An exposed β-strand edge poses a particular chemical problem: its backbone offers hydrogen bonds to almost any partner strand, so recognition must also draw on the side chains nearby. On this plasmid transfer protein from Enterobacteriaceae, those side chains mix nonpolar patches with polar and charged groups. All structures and binding outcomes described here are computed from modelled interfaces, and none is measured.

Target sequence: MKTQVTNNQGQWPRVKVFSSSAAMEFLINHVDAEGEGNKEKSFISLVVANADGAGGYHWDTAEAIRLKLSHTEVMSLTSVFLRIKTEHNIEKRKTAHHSSPAYKNIRISPNPRESGLLLNAGIVFTEKTPVTKNISYRLPVNEMDCVRVGLFLLGYLTEVTPMVSSDAIITALRLSESRSPKLRPQFTS

Starting binder, 89 residues: HLSEAEKERLGLELFRELTAIARRHLRKLIESESHDEAKAIADSGIQLVQAKVDEYRKRFGPGTTVTWTLDFKRDGNNNWSFTLTLEVN

Here is the predicted structure of the unmutated complex.
Amino acid sequence: MKTQVTNNQGQWPRVKVFSSSAAMEFLINHVDAEGEGNKEKSFISLVVANADGAGGYHWDTAEAIRLKLSHTEVMSLTSVFLRIKTEHNIEKRKTAHHSSPAYKNIRISPNPRESGLLLNAGIVFTEKTPVTKNISYRLPVNEMDCVRVGLFLLGYLTEVTPMVSSDAIITALRLSESRSPKLRPQFTS
Amino acid sequence: HLSEAEKERLGLELFRELTAIARRHLRKLIESESHDEAKAIADSGIQLVQAKVDEYRKRFGPGTTVTWTLDFKRDGNNNWSFTLTLEVN
Repeated sequence: MKTQVTNNQGQWPRVKVFSSSAAMEFLINHVDAEGEGNKEKSFISLVVANADGAGGYHWDTAEAIRLKLSHTEVMSLTSVFLRIKTEHNIEKRKTAHHSSPAYKNIRISPNPRESGLLLNAGIVFTEKTPVTKNISYRLPVNEMDCVRVGLFLLGYLTEVTPMVSSDAIITALRLSESRSPKLRPQFTS
Repeated sequence: HLSEAEKERLGLELFRELTAIARRHLRKLIESESHDEAKAIADSGIQLVQAKVDEYRKRFGPGTTVTWTLDFKRDGNNNWSFTLTLEVN
């Protein structure tokens, strides 16, 4: 008896943004939920990779910054890319890089030099040694790419929030931002 | 002693269990957030497959040869996959 199976992730939806030095990708993953029979689980991965100098990017190396985004993180990033919210930070995401403890950081904010946004992503080591150098990427995201990424993320939110329109999601995101503590006097809540 | 039909039935049962292990670890690999984490997940999957095969070897008996491979790959499009093989003589 001889048997074989090959199983792969498939051709799942994604959006990419490229620059001369770095690239990013948002990928929708569809996986079977463990212990839930035939139910499918969806989540978004964010990956940031450096250019390889030959027109490609190092997506598959330890230096790539990978995050499995929570639903709340996707909502926050959607708000930023659709320009509802000015900026967002994902900070101190625990990791290890070549077995050395570290933190991943991602910041998306207005680009100080041109229109659009700037993504800053990095790995910061907990203990500094001669071999644990911090990693940092900068990726400009022009206005049209902000729209393209924002619409991709909104499409995901619409898919995973059944019976809720995209207009309702946008309205909720706008209301959430208007109630943000940084927009309100400290003593009025 | 197992007949050839009984070996085939038991081998398919084993293959189903090994496939379940591989699928769980593929899902964990897809969710992984670092190269170190991915390596640990792949190694764990291989160890669990080895343990399950060893368990089934007792049921096959000493005259039966069981060989297997499990390979996890990430391709240049950032996609994970596995290939699992099982052979029972």

The binder's second strand pairs with the target strand that begins at Met1. Its first helix lies alongside, and the following loop reaches target Lys68, Arg93 and Lys104. Each variant is built from and compared with the working design, the best so far. Substitutions always refer to the binder.

The first substitution is Glu33 to Met. This loop glutamate forms a salt bridge with target Arg93, lies against Leu67 and Lys68, and hydrogen-bonds to the Lys68 backbone. The variant is predicted to bind far worse and is set aside. No reliable pose emerges, but methionine plausibly fails to replace a carboxylate among these basic residues.

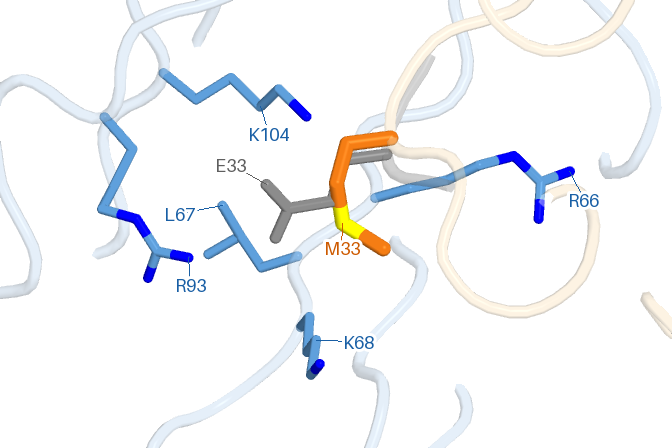
Glu33 to Met near target Lys68, Arg93 and Lys104, with the old side chain in gray, the new one in orange and target residues in blue. In every panel, a dashed line is a polar contact in that particular model; the text counts only contacts that most of the models share.

Ile30 to Leu is paired with Ser32 to Ala. Ile30, in the first helix, touches target Gln9, Trp12, Asn29, Val31 and Phe43, while loop residue Ser32 has no steady partner. The pair weakens predicted binding and is dropped. Leu30 retains only Gln9, and Ala32 grazes target Arg66. Reduced packing may contribute in this background.

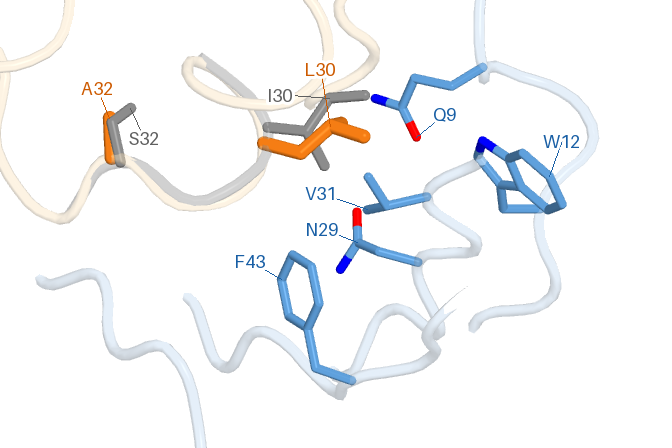
Ile30 to Leu and Ser32 to Ala, with target Gln9, Trp12, Val31 and Phe43.

Ile30 to Tyr comes with Asn79 to Glu, in the loop before the second strand, where the asparagine touches target Gln9 and hydrogen-bonds to Arg14. The modelled outcome is a greatly destabilized complex, and neither is kept. Tyr30 trades target Gln9 and Val31 for Leu27, while Glu79 forms a salt bridge with Arg14. The ring may be too bulky, although the two effects are inseparable.

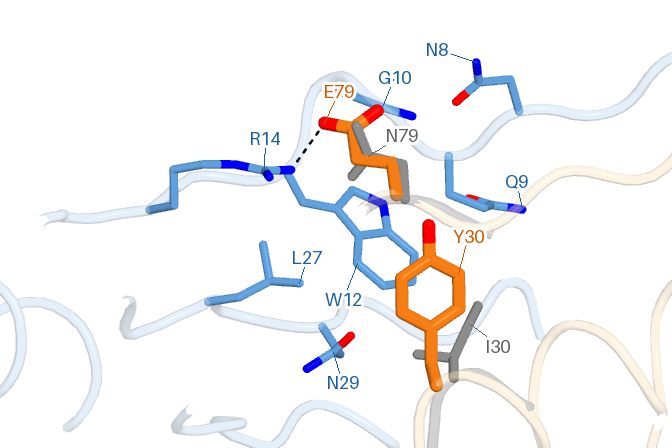
Ile30 to Tyr and Asn79 to Glu, with target Trp12, Arg14, Leu27 and Asn29.

The next variant combines Glu8 to Trp, Leu26 to Tyr and Arg74 to Trp. In the first helix, Glu8 brushes target Met1 and Leu26 touches target Asn7. Arg74, on the first strand, lies against target Asp60 and the like-charged Arg66. Provided all three are present, the binder's hold is expected to tighten, and this becomes the working design. Trp8 rests on target Met1, Tyr26 on Gln9, and Trp74 on Asp60 and Arg66. Added packing and relief of charge repulsion are both plausible causes.

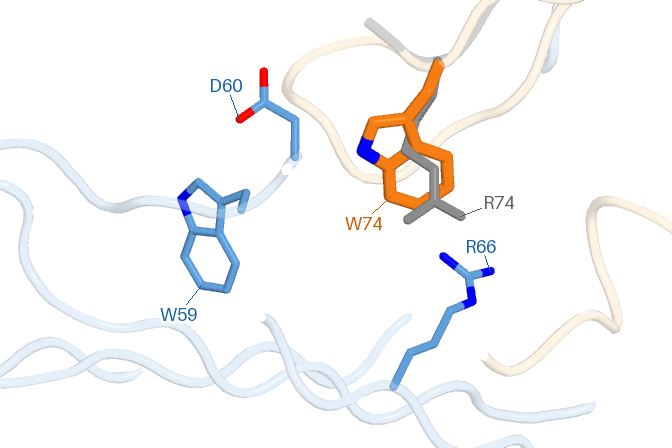
Arg74 to Trp, with target Trp59, Asp60 and Arg66.

Leu12 to Trp enlarges a first-helix residue that touches target Met1. With this substitution, predicted binding holds steady, and leucine stays. The indole reaches the same methionine and nothing else, so its extra surface apparently goes unused.

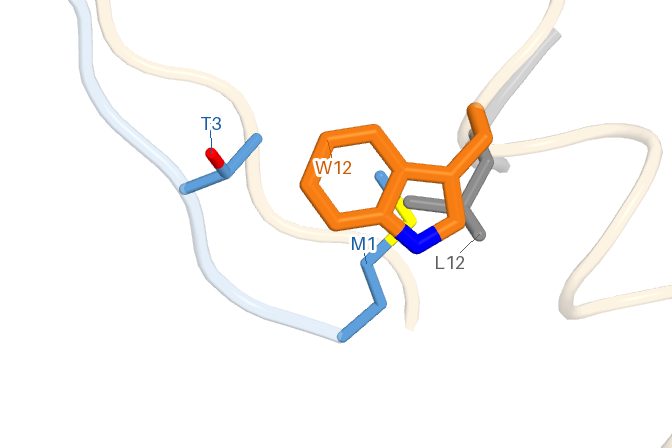
Leu12 to Trp, with target Met1 and Thr3.

Arg27 to Val, Glu33 to Asp and Asp36 to Asn are made together. Arg27, in the first helix, touches target Val31 and pairs with target Glu34. Glu33 bridges to target Arg93, and Asp36, in the second helix, hydrogen-bonds to the backbone of target His98 and Ser99. The computed verdict is reduced binding, and the set is dropped. Val27 touches target Val31 and Phe43 but forms no salt bridge, Asp33 pairs with target Lys94 and Lys104 instead, and Asn36 has no steady contact. Keeping the charge at position 33 does not preserve its contacts here, perhaps because aspartate is shorter.

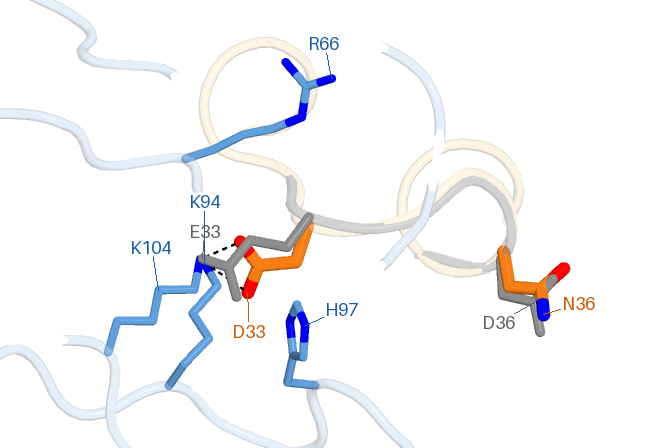
Glu33 to Asp and Asp36 to Asn near target Lys94, His97 and Lys104, with the old binder laid onto the new pose.

Leu12 to Met accompanies Ile30 to Gln. Leu12 touches target Met1, and Ile30 now touches target Gln9, Val31 and Phe43. This variant probably binds about equally, according to the prediction, and is not adopted. Met12 keeps the leucine's contact, while Gln30 touches target Val31 and hydrogen-bonds to Asn29, which may offset the lost packing.

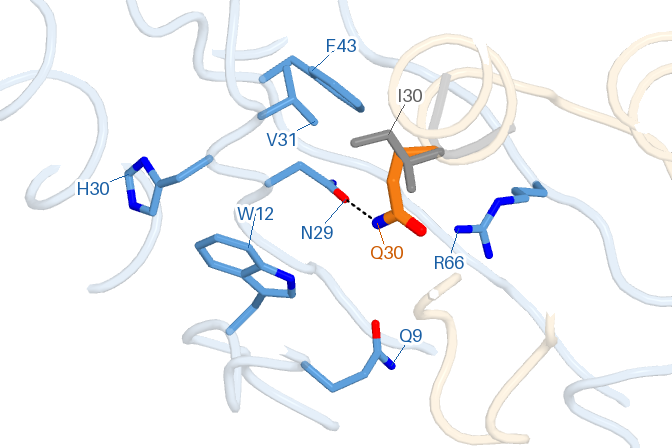
Ile30 to Gln, with target Asn29, Val31 and Phe43.

Trp8 to Ile, Arg27 to Lys and Ile30 to Asn all alter the first helix. The original residues contact, respectively, target Met1, target Val31 and Glu34, and the target patch around Gln9 and Phe43. The combination weakens modelled binding and is discarded. Ile8 scarcely reaches target Met1, Lys27 keeps Val31 but lacks the salt bridge, and Asn30 makes only a hydrogen bond to Gln9. Any of these losses could matter.

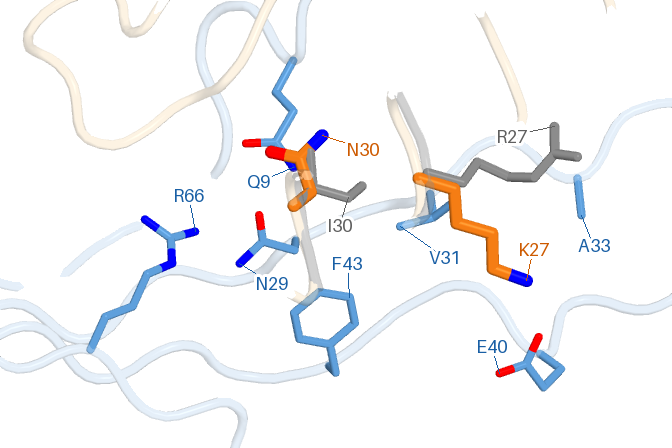
Ile30 to Asn and Arg27 to Lys, with target Gln9, Asn29, Val31 and Phe43.

Ser34 to Met changes a loop residue in marginal contact with target Thr95, Ala96 and Lys104. The predicted outcome is a more stable complex, and Met34 enters the working design. It lies against target Thr95 and Ala96, and the neighboring Glu33 gains packing with target Arg66 and Arg93, although Asp36 loses some contacts. The long, flexible nonpolar chain probably covers surface that serine cannot.

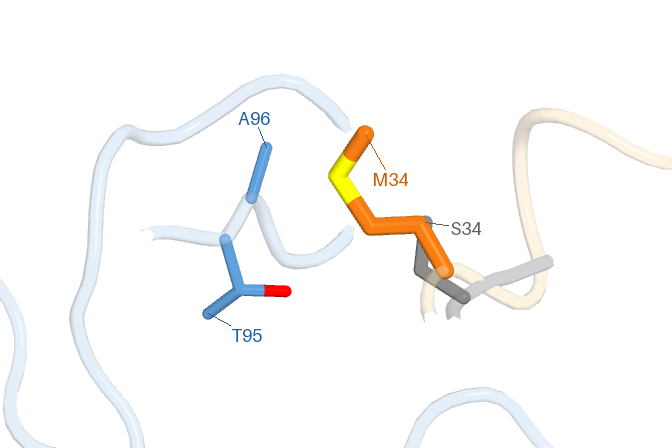
Ser34 to Met, with target Thr95 and Ala96.

Glu31 to Tyr is combined with His35 to Phe. Glu31, at the end of the first helix, touches target Phe43 and forms a salt bridge with Lys68. His35, opening the second helix, touches target Thr61 and Ala62 and hydrogen-bonds to the Asp60 backbone. With both present, the binder's hold is expected to loosen greatly, and they are rejected. Tyr31 keeps the packing but loses the salt bridge, and Phe35 merely touches target Asp60. The rings apparently do not compensate for the missing polar bonds.

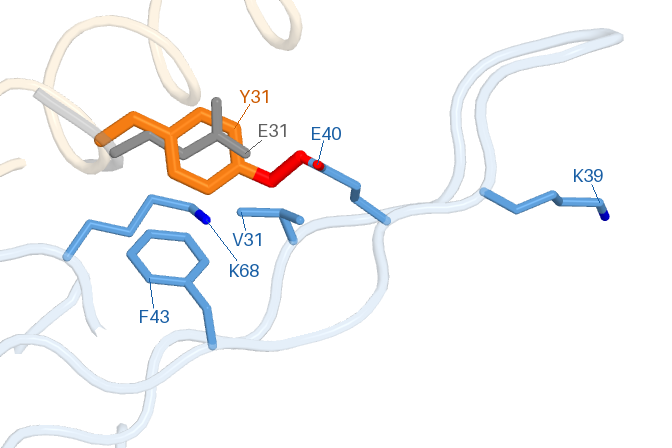
Glu31 to Tyr, with target Phe43 and Lys68.

Another variant carries Phe15 to Tyr, Glu33 to Thr and Leu84 to Phe. Phe15, in the first helix, covers target Thr3, Gln4 and Val5. Glu33 engages target Lys68 and Arg93, and Leu84, on the second strand, lies against target Val5. With these substitutions, computed binding weakens sharply, and none is retained. Tyr15 loses target Gln4, Phe84 keeps only its backbone pairing, and Thr33 loses both the salt bridge and the bond to the Lys68 backbone. This is consistent with a preference for glutamate at 33, without isolating it.

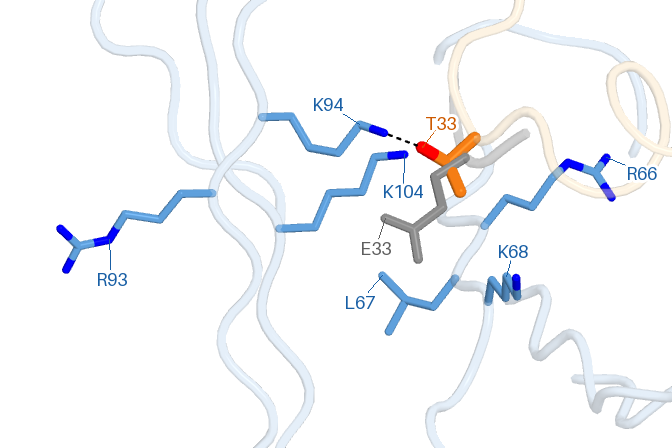
Glu33 to Thr, with target Arg66, Lys68, Arg93 and Lys104.

Tyr26 to Gln is paired with Trp74 to Arg. Tyr26 here touches target Asn7 and hydrogen-bonds to the Gln9 backbone, while Trp74 rests on target Asp60 and Arg66. The predicted verdict is greatly reduced binding, so both aromatic residues stay. Gln26 only hydrogen-bonds to the target Asn7 backbone. Arg74 forms a salt bridge with target Asp60 but again sits close to Arg66. Lost packing, renewed repulsion or both may be responsible.

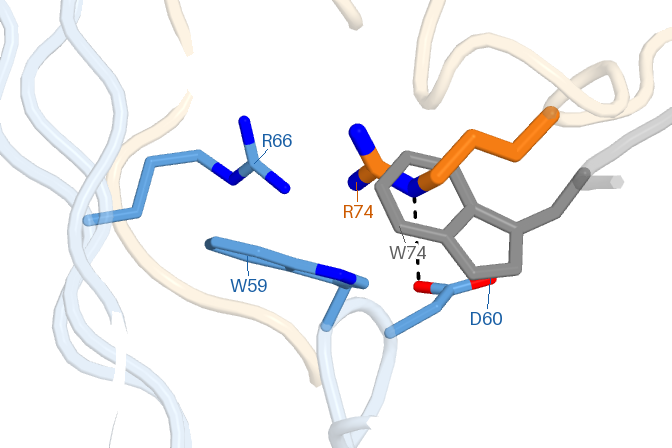
Trp74 to Arg, with target Trp59, Asp60 and Arg66.

Ser32 to Ala is next made alone, at a position that grazes target Arg66. In the prediction, this variant probably binds about equally, and serine stays. Alanine is just as peripheral, suggesting that the hydroxyl contributes little.

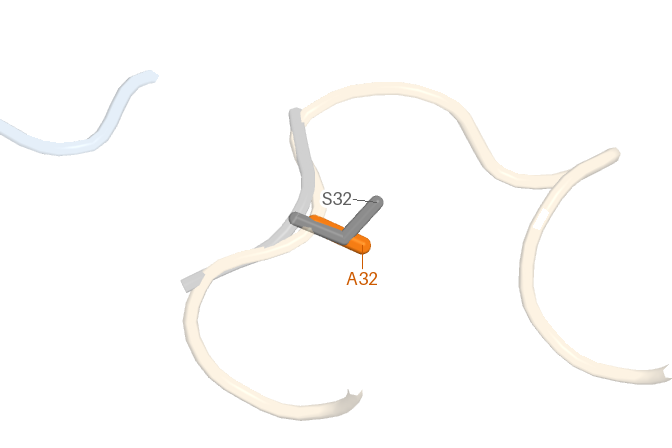
Ser32 to Ala, with no target residue close enough to be drawn.

Asn79 to Glu is combined with Ser81 to Thr. Asn79 touches target Gln9 and hydrogen-bonds to Arg14 and the Gly10 backbone, and Ser81, on the second strand, touches target Asn8. The pair weakens predicted binding and is set aside. Glu79 gains a salt bridge with target Arg14 but loses Gln9 and the backbone bond, while Thr81 only brushes target Asn7. The exposed ion pair may be worth less than the contacts it replaces.

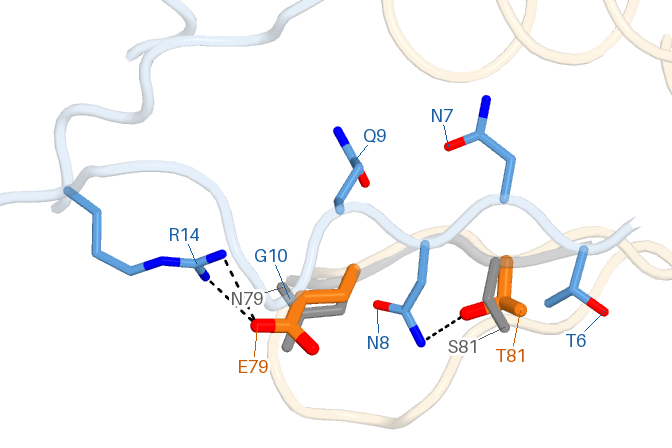
Asn79 to Glu and Ser81 to Thr, with target Asn7, Asn8, Gly10 and Arg14.

Ile30 to Leu now accompanies Ser44 to Lys. Ile30 touches target Gln9, Trp12, Asn29, Val31 and Phe43, whereas Ser44, in the second helix, has no steady target contact. The computed outcome is a stabilized complex, and both join the working design. Leu30 keeps target Gln9, Trp12 and Asn29, and Lys44 remains out of contact. Elsewhere, binder Trp74 leaves target Asp60 and Arg66, and the backbones of binder Gly76 and Asn77 hydrogen-bond to Asp60. This rearrangement may help, but contacts at the substituted positions do not explain the gain. Given its earlier result, leucine's effect may depend on the rest of the sequence.

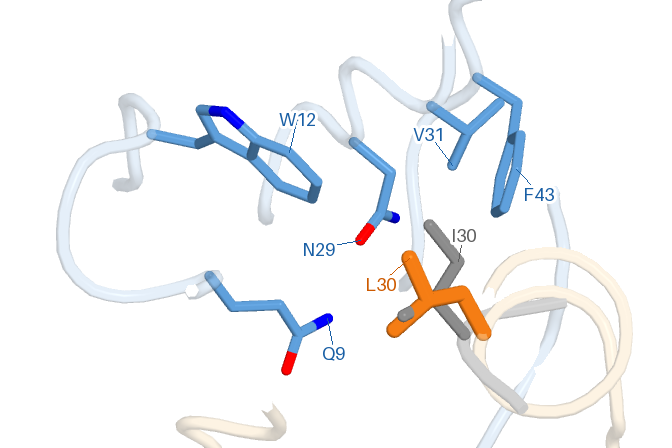
Ile30 to Leu, with target Gln9, Trp12, Asn29, Val31 and Phe43.

Leu30 to Val shortens the side chain that touches target Gln9, Trp12 and Asn29. Provided valine is present, the modelled hold loosens, so leucine is retained. Val30 gains target Phe43 but loses Trp12, as does binder Tyr26. In this background, leucine's reach seems to suit the patch better.

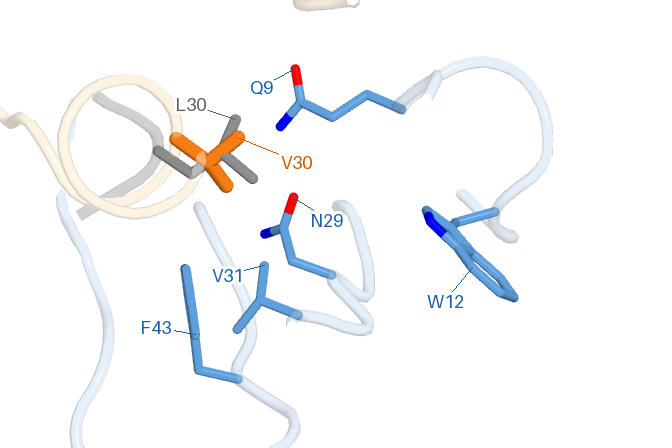
Leu30 to Val, with target Gln9, Trp12, Asn29 and Phe43.

Glu33 to Tyr, His35 to Gln and Gly76 to Trp are introduced together. Glu33 bridges to target Arg93, His35 bonds to the target Asp60 backbone, and loop residue Gly76 bonds to Asp60 through its own backbone. With these substitutions, predicted binding weakens severely, and the variant is discarded. The model yields no dependable pose. Loss of the carboxylate and crowding at the glycine are possible causes.

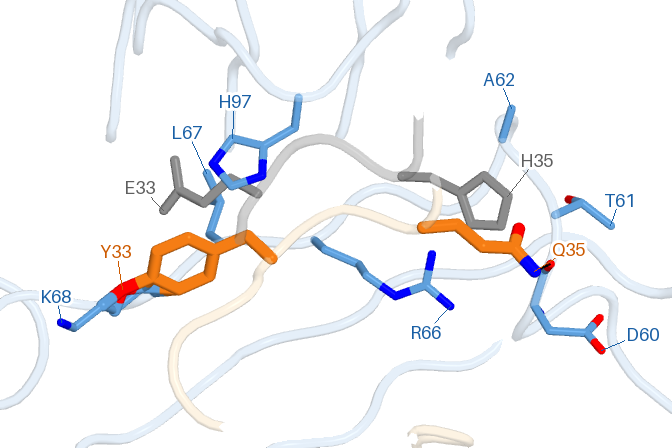
Glu33 to Tyr and His35 to Gln, with target Asp60, Ala62, Arg66 and Lys68.

The best design overall carries Glu8 to Trp, Leu26 to Tyr, Ile30 to Leu, Ser34 to Met, Ser44 to Lys and Arg74 to Trp. It has a confidently modelled interface and is predicted to bind far better than the starting binder.

Final sequence: HLSEAEKWRLGLELFRELTAIARRHYRKLLESEMHDEAKAIADKGIQLVQAKVDEYRKRFGPGTTVTWTLDFKWDGNNNWSFTLTLEVN

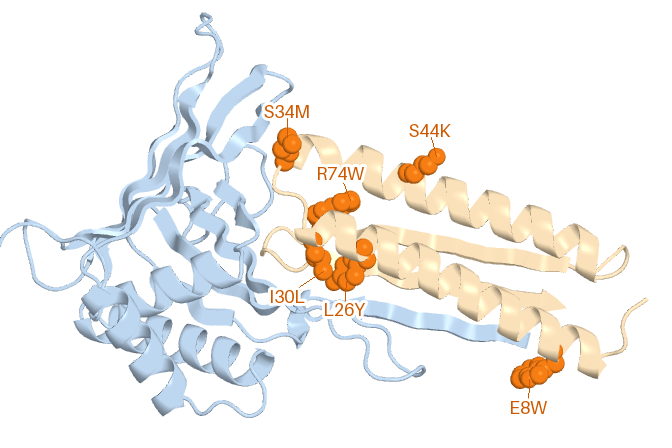
The final complex, with the target in pale blue, the binder in pale orange and side chains that differ from the start as orange spheres.

The predictions favor a binder whose residues 80 to 88 pair with the target strand from Met1 to Gln9, with Phe15 and Leu84 covering target Val5. Around this core they favor Leu30 against target Trp12 and Asn29, and Met34 against target Thr95 and Ala96. Trp8 at target Met1, Tyr26 at target Asn7 and Gln9, and Trp74 are supported as a group, though Trp74 has no steady contact in the final model. Binder positions 12 and 32 appear tolerant.

The predictions also favor keeping the polar contacts, especially Glu33 at target Arg93 and the Lys68 backbone, since every variant replacing it fares worse. Glu31 at target Lys68, His35 and the backbone of binder residues 76 to 78 at target Asp60, and Asn79 at target Arg14 appear worth preserving, on evidence from combined substitutions. The changes to avoid are shortening Leu30 to valine and, less certainly, placing arginine beside target Arg66 or giving up established polar bonds for aromatic bulk or a new surface salt bridge.